Mutations at the interface between an antibody Fv and an archaeal DUF5611 protein

The surface covered by the binder spans the N-terminal strand of an archaeal DUF5611 domain-containing protein, a central loop and two helical stretches. It offers both hydrophobic side chains and exposed backbone groups.

Target sequence: MWDLMQEYDIRRGHHKNIEGDRLPELVREIFGKVNQMDDGFLETSFGALDMLRIKPQDKKVILVDTKMNPGVDEATAGDTIRKYNEFLQRATGFSAKERSKRIQKKAKEGAQ

Starting Fv: VH: EVTLKESGPALVKPTQTLTLTCTFSGFSLDNVRVMVGWIRQPPGKALEWLANIIWDDGIVYNPSLKNRLTISKDTSKNQVVLTMTNMDPVDTATYYCARTYKGKDVVWGQGTMVTVSS VL: DIQMTQSPSSLSASVGDRVTITCLASEDISKYLAWYQQKPGKAPKLLIYAASTLQSGVPSRFSGSGSGTDYTLTISSLQPEDFATYYCQQLYSTRWTFGGGTKVEIK

Structure prediction before any mutation:
């Protein structure tokens, strides 16, 4: 079981698309269900994600905590990637390629 | 066929930054079931894990070394890169990259020896 | 982090002996465990994955067992080419951890 906490940048001005009930409704729309947790995280599961937990940290960053089952079949793995990328694009305003580029840039800058 | 090969300098001076490249073929880092990482082994000592990277640019580091390590990928070149700052003679080791699939199947590179000395 | 406690750190044995090496995980790793054999100057060689599945080309005298936190590598009849250092590794977590190794020496 692969556990990972990630921070994703939110495109300037895009935080309004996840304010209030918009984020829980987006999670339910894409993943089918959502629970509000006591620590402020939204929680769901889908496909290879035994757990997906989501919380806006501020207007610039969303926190995403996952437990991934790497043993799922290829069809389940592919469907999970598609839904996860759709969710993050709509929540952050960045495509998977843009998010990867931003994460890799930060990783390379940290090496300096 | 899955292959990985480590490349980088064989000799590094103390305080310098080490950069190692893992060039791979036969798999994609975009697969949720794939993890690539780095391990080292000082001569005559145990295996020590350094860092891992997964499909969504998920990155984890050995906590004892995290302030010195950076891992990144270049998908267009099928490469994973490890950078380790402030090298010291105690960091002399063979460095390996490895890939796991489904948390089970493991393939290792042949390793590259890095000596840290004046 | 999941700590892997491997024992013994070394042992002496004769050809033909049954050898048993153990790894204890600090938490349940659900059989996501690999065993490696390593000879001096060589990369580790995968023997067993998923706790008990023998890698292709590995002799049947090697076997793995266990579940939860307790795992065992057994060599049923030690051969001259089996004198090496053995490592366990958990593959359950995003952070890999290895046992400290067991050096198997000729008696």
């Amino acid at each position: 079981m692969w556990d990972l906490m990630q921070e994703y940048d939110i495109r300037r001005g895009h935080h309004k698309n996840i304010e209030g009930d918009r984020l829980p409704e987006l999670v339910r729309e894409i993943f089918g269900k959502v629970n509000q947790m006591d620590d402020g995280f939204l929680e769901t599961s889908f496909g290879a994600l035994d757990m997906l937990r989501i919380k806006p940290q501020d207007k610039k960053v969303i926190l995403v905590d996952t437990k991934m089952n790497p043993g799922v079949d290829e069809a389940t793995a592919g469907d999970t990637i598609r839904k996860y990328n759709e969710f993050l694009q709509r929540a952050t305003g960045f495509s998977a390629k843009e998010r990867s580029k931003r994460i890799q840039k930060k990783a390379k800058e940290g090496a300096q | 066929e899955v292959t990985l090969k480590e490349s980088g300098p064989a000799l590094v001076k103390p305080t310098q930054t080490l950069t190692l490249t893992c060039t791979f073929s036969g798999f994609s880092l975009d697969n949720v079931r794939v993890m690539v990482g780095w391990i080292r082994q000082p001569p005559g000592k145990a295996l020590e894990w350094l860092a891992n990277i997964i499909w969504d640019d998920g990155i984890v580091y050995n906590p004892s070394l995290k302030n010195r390590l950076t891992i990144s990928k270049d998908t267009s070149k099928n490469q994973v890169v490890l950078t380790m700052t402030n090298m010291d003679p105690v960091d002399t080791a063979t460095y390996y990259c490895a890939r796991t699939y489904k948390g089970k199947d493991v393939v290792w590179g042949q390793g590259t020896m890095v000596t840290v000395s004046s | 982090d999941i700590q892997m406690t491997q024992s013994p750190s070394s042992l002496s044995a004769s050809v033909g002996d049954r050898v048993t090496i153990t790894c204890l995980a600090s938490e349940d790793i659900s059989k996501y465990l690999a065993w490696y054999q390593q000879k001096p100057g060589k990369a580790p060689k995968l023997l067993i994955y998923a706790a008990s599945t023998l890698q292709s080309g590995v002799p049947s005298r090697f076997s793995g067992s266990g579940s939860g936190t307790d795992y065992t590598l057994t060599i049923s009849s030690l051969q001259p080419e089996d004198f090496a250092t053995y490592y366990c590794q958990q593959l359950y977590s995003t952070r890999w951890t290895f046992g400290g190794g067991t050096k198997v020496e000729i008696k």

The prefixes H: and L: mark the binder's heavy and light chains, unprefixed residues belong to the target, and numbering is sequential along each chain. All structures and binding outcomes here are computed, not measured.

Initially, CDR-H1 lies against M68, P70, A77 and I81, while CDR-H2 reaches from W2 across Y84 to Q104. CDR-L3 meets M1 to D3. Each variant is compared with its parent sequence, the best design up to that point.

1. In the H:T100A variant, predicted binding is about as strong as in the parent sequence. This CDR-H3 threonine only grazes W2, and alanine makes no stable contact, so little appears to be lost. Threonine is retained.

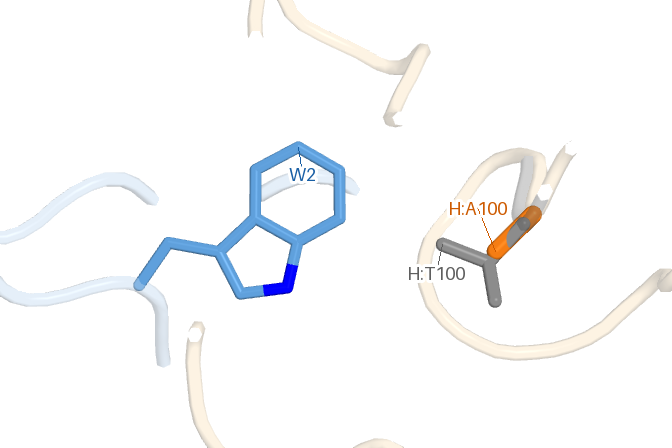
H:T100A beside W2, with the old side chain gray, the new one orange and the target blue. Throughout, dashed lines are the polar contacts of just the one model drawn; the description keeps to bonds found in a majority of the models.

2. If H:R33D/H:M35L/L:Y92N is introduced, the parent sequence is predicted to remain the better binder. In CDR-H1, H:R33 hydrogen-bonds to the V72 backbone and rests against P70, E74 and A77, whereas aspartate rests against M68. Leucine preserves the contact with W2, but L:N92 loses the backbone bond to M1. The pose shifts and H:D57 parts from S100, although no single mutation can be blamed.

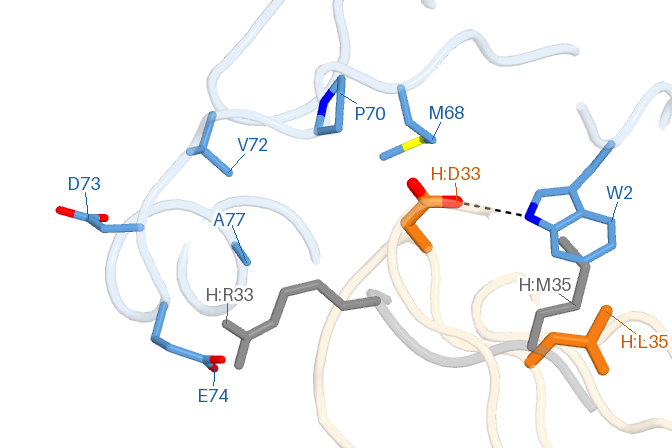
H:R33D/H:M35L with W2, M68, P70, V72, E74 and A77.

3. Under H:K102I, interaction with the target is predicted to be disfavoured. The CDR-H3 lysine brushes P70, G71 and V72, while isoleucine settles against P70. The contacts alone do not explain the decline, though a branched side chain may fit this loop poorly.

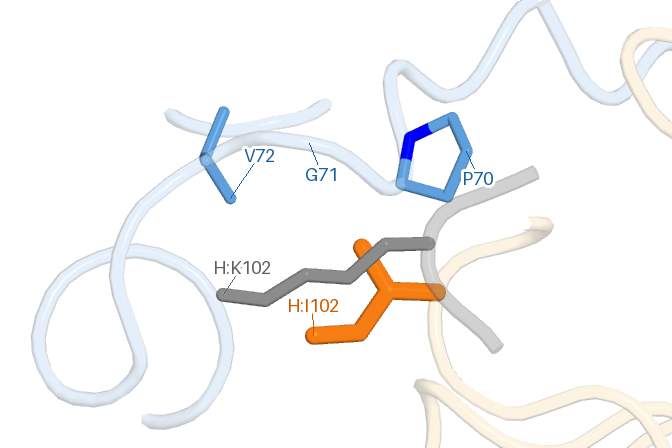
H:K102I beside P70, G71 and V72.

4. With L:Y92R, the binder is expected to rank alongside the parent sequence, which is kept. Arginine reproduces both the packing against M1 and the backbone-to-backbone hydrogen bond, suggesting that this CDR-L3 position does not need an aromatic ring.

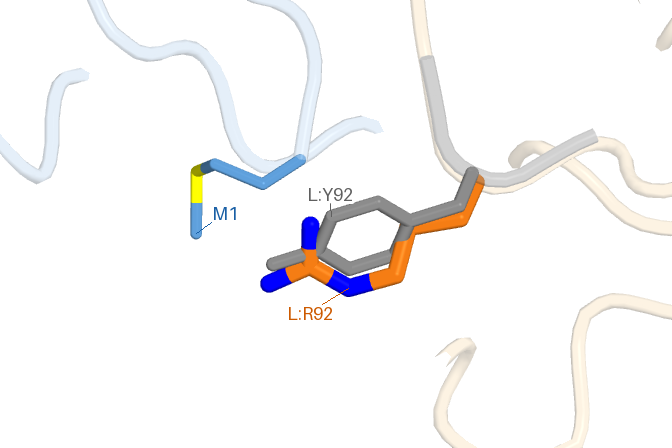
L:Y92R beside M1.

5. In the H:K102G variant, modelled binding is stronger, and it becomes the parent sequence. Glycine only skims W2, P70 and G71, so the gains lie elsewhere. H:T100 now packs against W2, H:Y101 hydrogen-bonds to E74, and H:R33 trades packing against E74 for a bond to the P70 backbone. Together with the isoleucine result, this suggests that less bulk or more flexibility lets neighbouring residues settle.

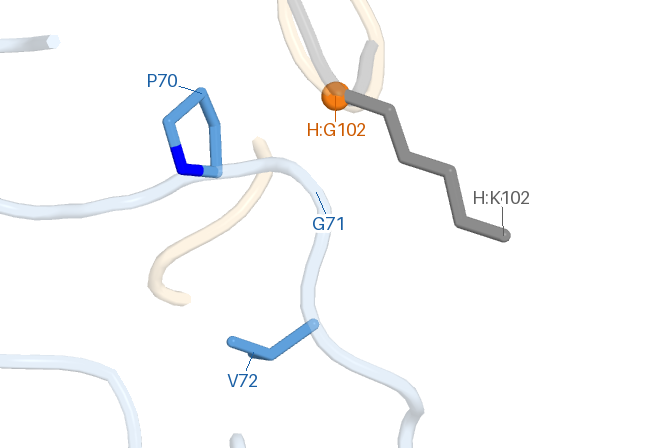
H:K102G beside P70, G71 and V72.

6. If H:N31R is introduced, the parent sequence is predicted to be the better binder by far. The CDR-H1 asparagine hydrogen-bonds to E74. Arginine might seem a natural partner for that acid, but the variant cannot be placed reliably on the target, leaving no contacts to explain the loss.

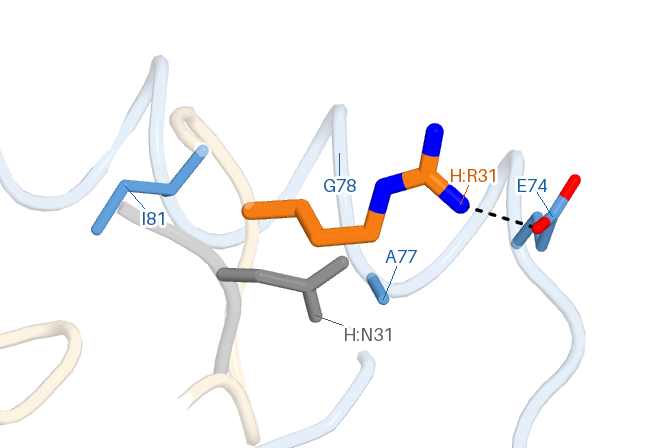
H:N31R with E74, A77, G78 and I81.

7. Under H:D56N, interaction is predicted to be favoured, and the mutation is carried forward. This CDR-H2 residue keeps its backbone bond to Q6 and its packing against Y84, while exchanging a hydrogen bond to Y8 for bonds to Q6 and Y84. Unlike a carboxylate, an amide both donates and accepts hydrogen bonds, which may suit these partners. Elsewhere, H:V32 gains contact with T80 and H:R33 loses a salt bridge to E74.

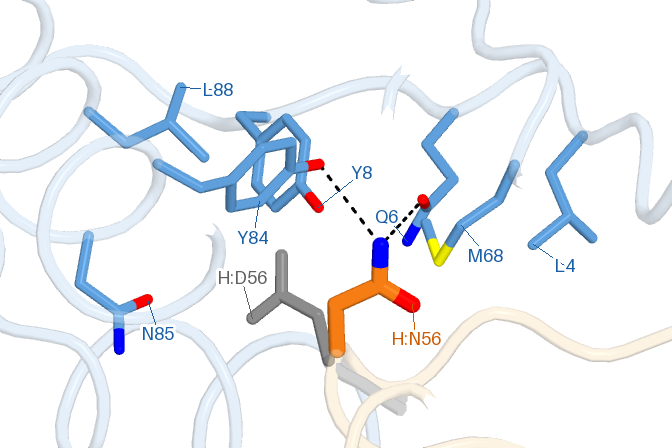
H:D56N among target residues including Q6, Y8 and Y84.

8. With H:V32L/H:R33N/H:I59M, the binder is expected to rank above the parent sequence, and all three mutations are kept. Leucine retains valine's contacts with M68, A77, T80 and I81 and also reaches A48. Asparagine preserves arginine's bonds to the P70 and V72 backbone, though not to G71. In CDR-H2, methionine lies against A107, where isoleucine had only grazed L4. Added hydrophobic contact may outweigh the packing lost between H:I54 and L4 and between H:N56 and Y84, but the mutations' contributions cannot be separated.

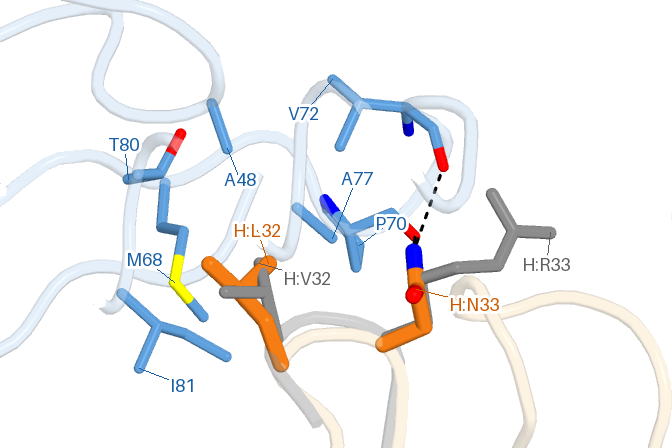
H:V32L/H:R33N with A48, M68, P70, V72, A77, T80 and I81.

9. In the H:V34I/H:D57I/L:T94V variant, predicted binding is far weaker, and no dependable pose emerges. In the parent sequence, H:V34 brushes W2, H:D57 hydrogen-bonds to S100 and Q104, and L:T94 bonds to the D3 backbone. Aliphatic side chains cannot supply those bonds, a plausible cause that this combined change does not isolate.

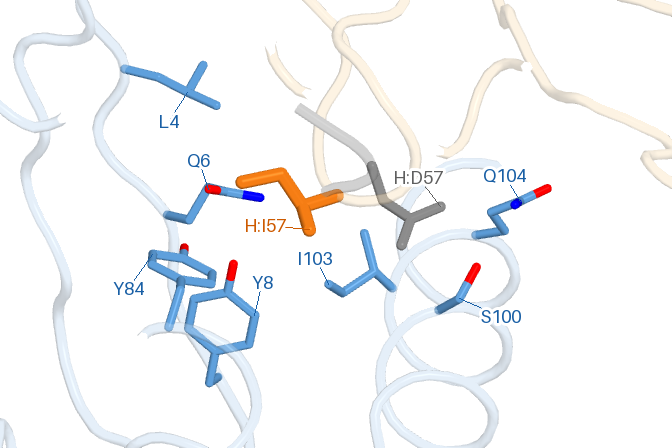
H:D57I laid onto the parent's pose, with nearby residues including S100, I103 and Q104.

10. If H:D30Q is introduced, the parent sequence is predicted to be matched as a binder, and it stays in place. Either residue makes only glancing contact with I81, so the charge at this CDR-H1 position seems to matter little.

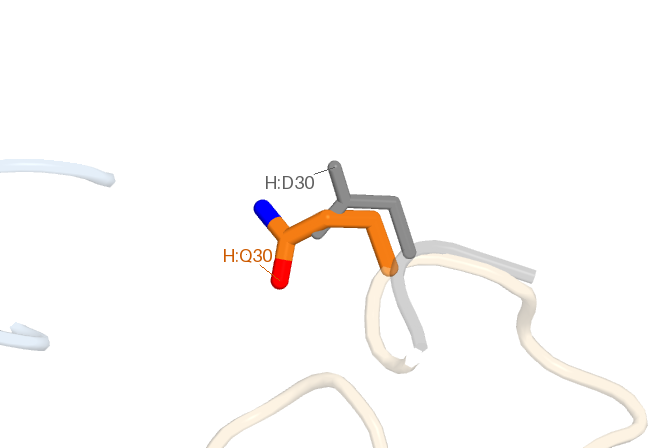
H:D30Q, with no target residue close enough to be drawn.

11. Under L:S93T, the computed interaction is essentially unaffected, and serine stays. Both residues sit at the fringe of M1 and W2, where the extra methyl group apparently adds little.

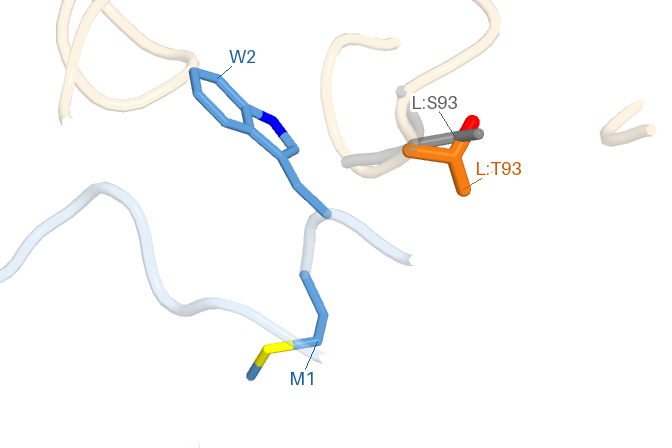
L:S93T beside M1 and W2.

12. With L:T94N, the binder is expected to rank level with the parent sequence, which is retained. Asparagine keeps the contact with W2 and the bond to the D3 backbone. It no longer packs against D3, nor does H:T100 against W2, yet the remaining contacts appear sufficient.

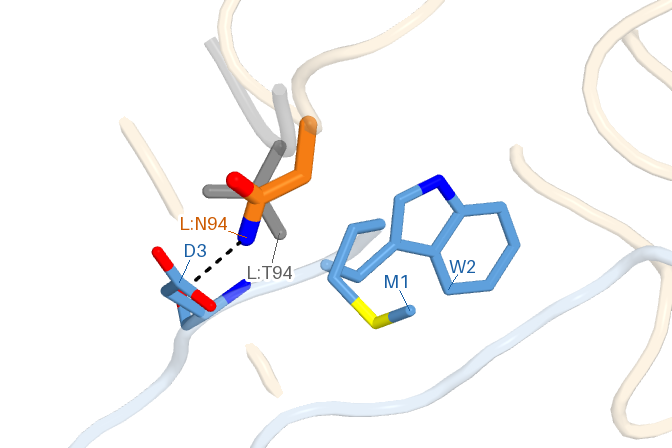
L:T94N beside M1, W2 and D3.

13. In the H:G58R/H:G103I/L:Y92H variant, modelled binding is far weaker than in the parent sequence. Where the glycines made only marginal contact, H:R58 forms a salt bridge with D3 and bonds to the D3 and M5 backbone, and H:I103 meets P70. However, L:H92 loses the backbone bond to M1, H:L32 leaves A48, and H:N33 releases P70 and V72. The new contacts seem not to repay these losses, whichever mutation is responsible.

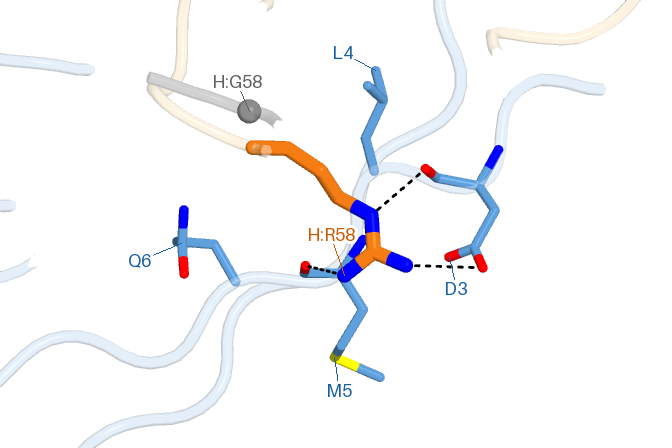
H:G58R beside D3, L4, M5 and Q6.

14. If H:L32S/H:N33Q/H:G102N is introduced, the parent sequence is predicted to remain the better binder. Serine keeps M68 and I81 but gives up A48, A77 and T80. Glutamine holds the V72 backbone and meets A77, but loses the bond to P70. H:N102, like glycine, only skims P70 and G71. Reduced hydrophobic coverage is a likely contributor, although the mutations are not tested separately.

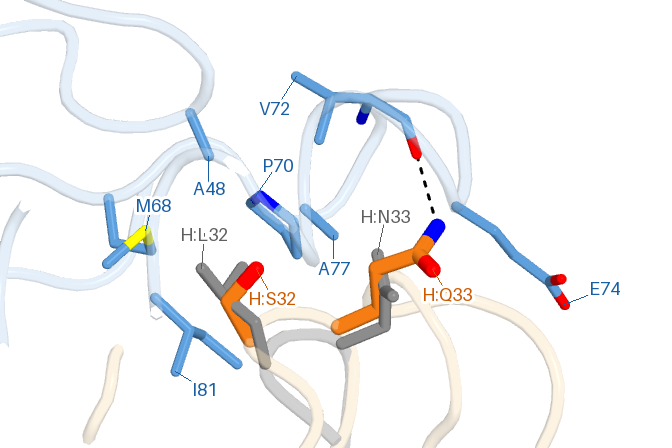
H:L32S/H:N33Q with A48, M68, P70, V72, A77 and I81.

15. Under H:W55Y, interaction is predicted to be disfavoured. The CDR-H2 tryptophan spans M68, I81 and Y84, whereas tyrosine misses Y84, and neighbouring H:N56 loses a hydrogen bond to Q6. The larger indole probably covers this patch more fully and helps position its neighbour.

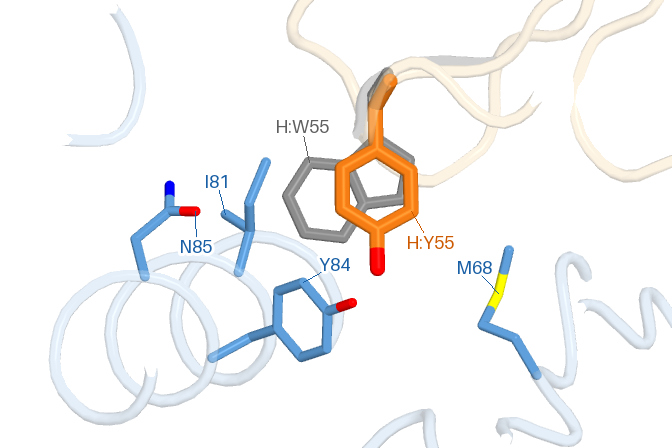
H:W55Y with M68, I81, Y84 and N85.

The best design overall is variant 8, which carries H:V32L/H:R33N/H:D56N/H:I59M/H:K102G and an unchanged light chain. It is predicted to bind far better than the starting Fv, and its interface is modelled with confidence.

Final Fv: VH: EVTLKESGPALVKPTQTLTLTCTFSGFSLDNLNVMVGWIRQPPGKALEWLANIIWNDGMVYNPSLKNRLTISKDTSKNQVVLTMTNMDPVDTATYYCARTYGGKDVVWGQGTMVTVSS VL: DIQMTQSPSSLSASVGDRVTITCLASEDISKYLAWYQQKPGKAPKLLIYAASTLQSGVPSRFSGSGSGTDYTLTISSLQPEDFATYYCQQLYSTRWTFGGGTKVEIK

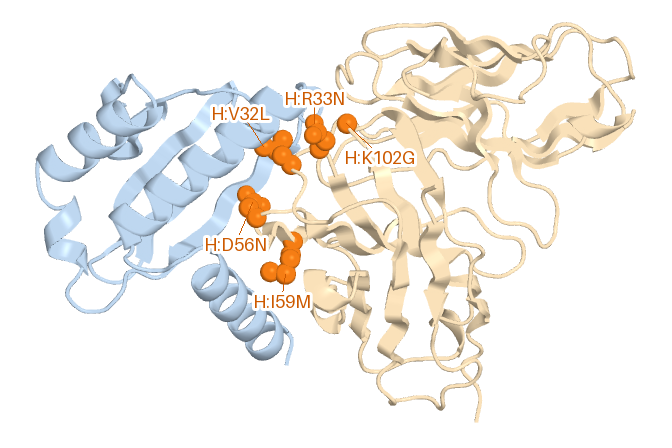
The final complex, with the target pale blue, the binder pale orange and side chains that differ from the start as orange spheres.

The predictions favour a binder that covers the hydrophobic surface around M68 and I81 with an aliphatic side chain such as H:L32 and the broad ring of H:W55. Around this centre they favour short polar side chains: H:N33 for the P70 and V72 backbone, H:N56 for Q6 and Y84, and H:D57 for S100 and Q104. H:M35, H:I54 and H:T100 surround W2, and H:M59 reaches A107, although the benefit of H:L32, H:N33 and H:M59 is seen only jointly. At the target's N-terminus, the bonds to the M1 and D3 backbone appear to matter more than residue identity, with arginine tolerated in place of L:Y92 and asparagine in place of L:T94.

The predictions argue against lysine or isoleucine in place of H:G102, arginine in place of H:N31 and tyrosine in place of H:W55. They also disfavour the combinations that make hydrogen-bonding residues nonpolar, shrink H:L32, or add bulk at glycines while sacrificing established backbone bonds.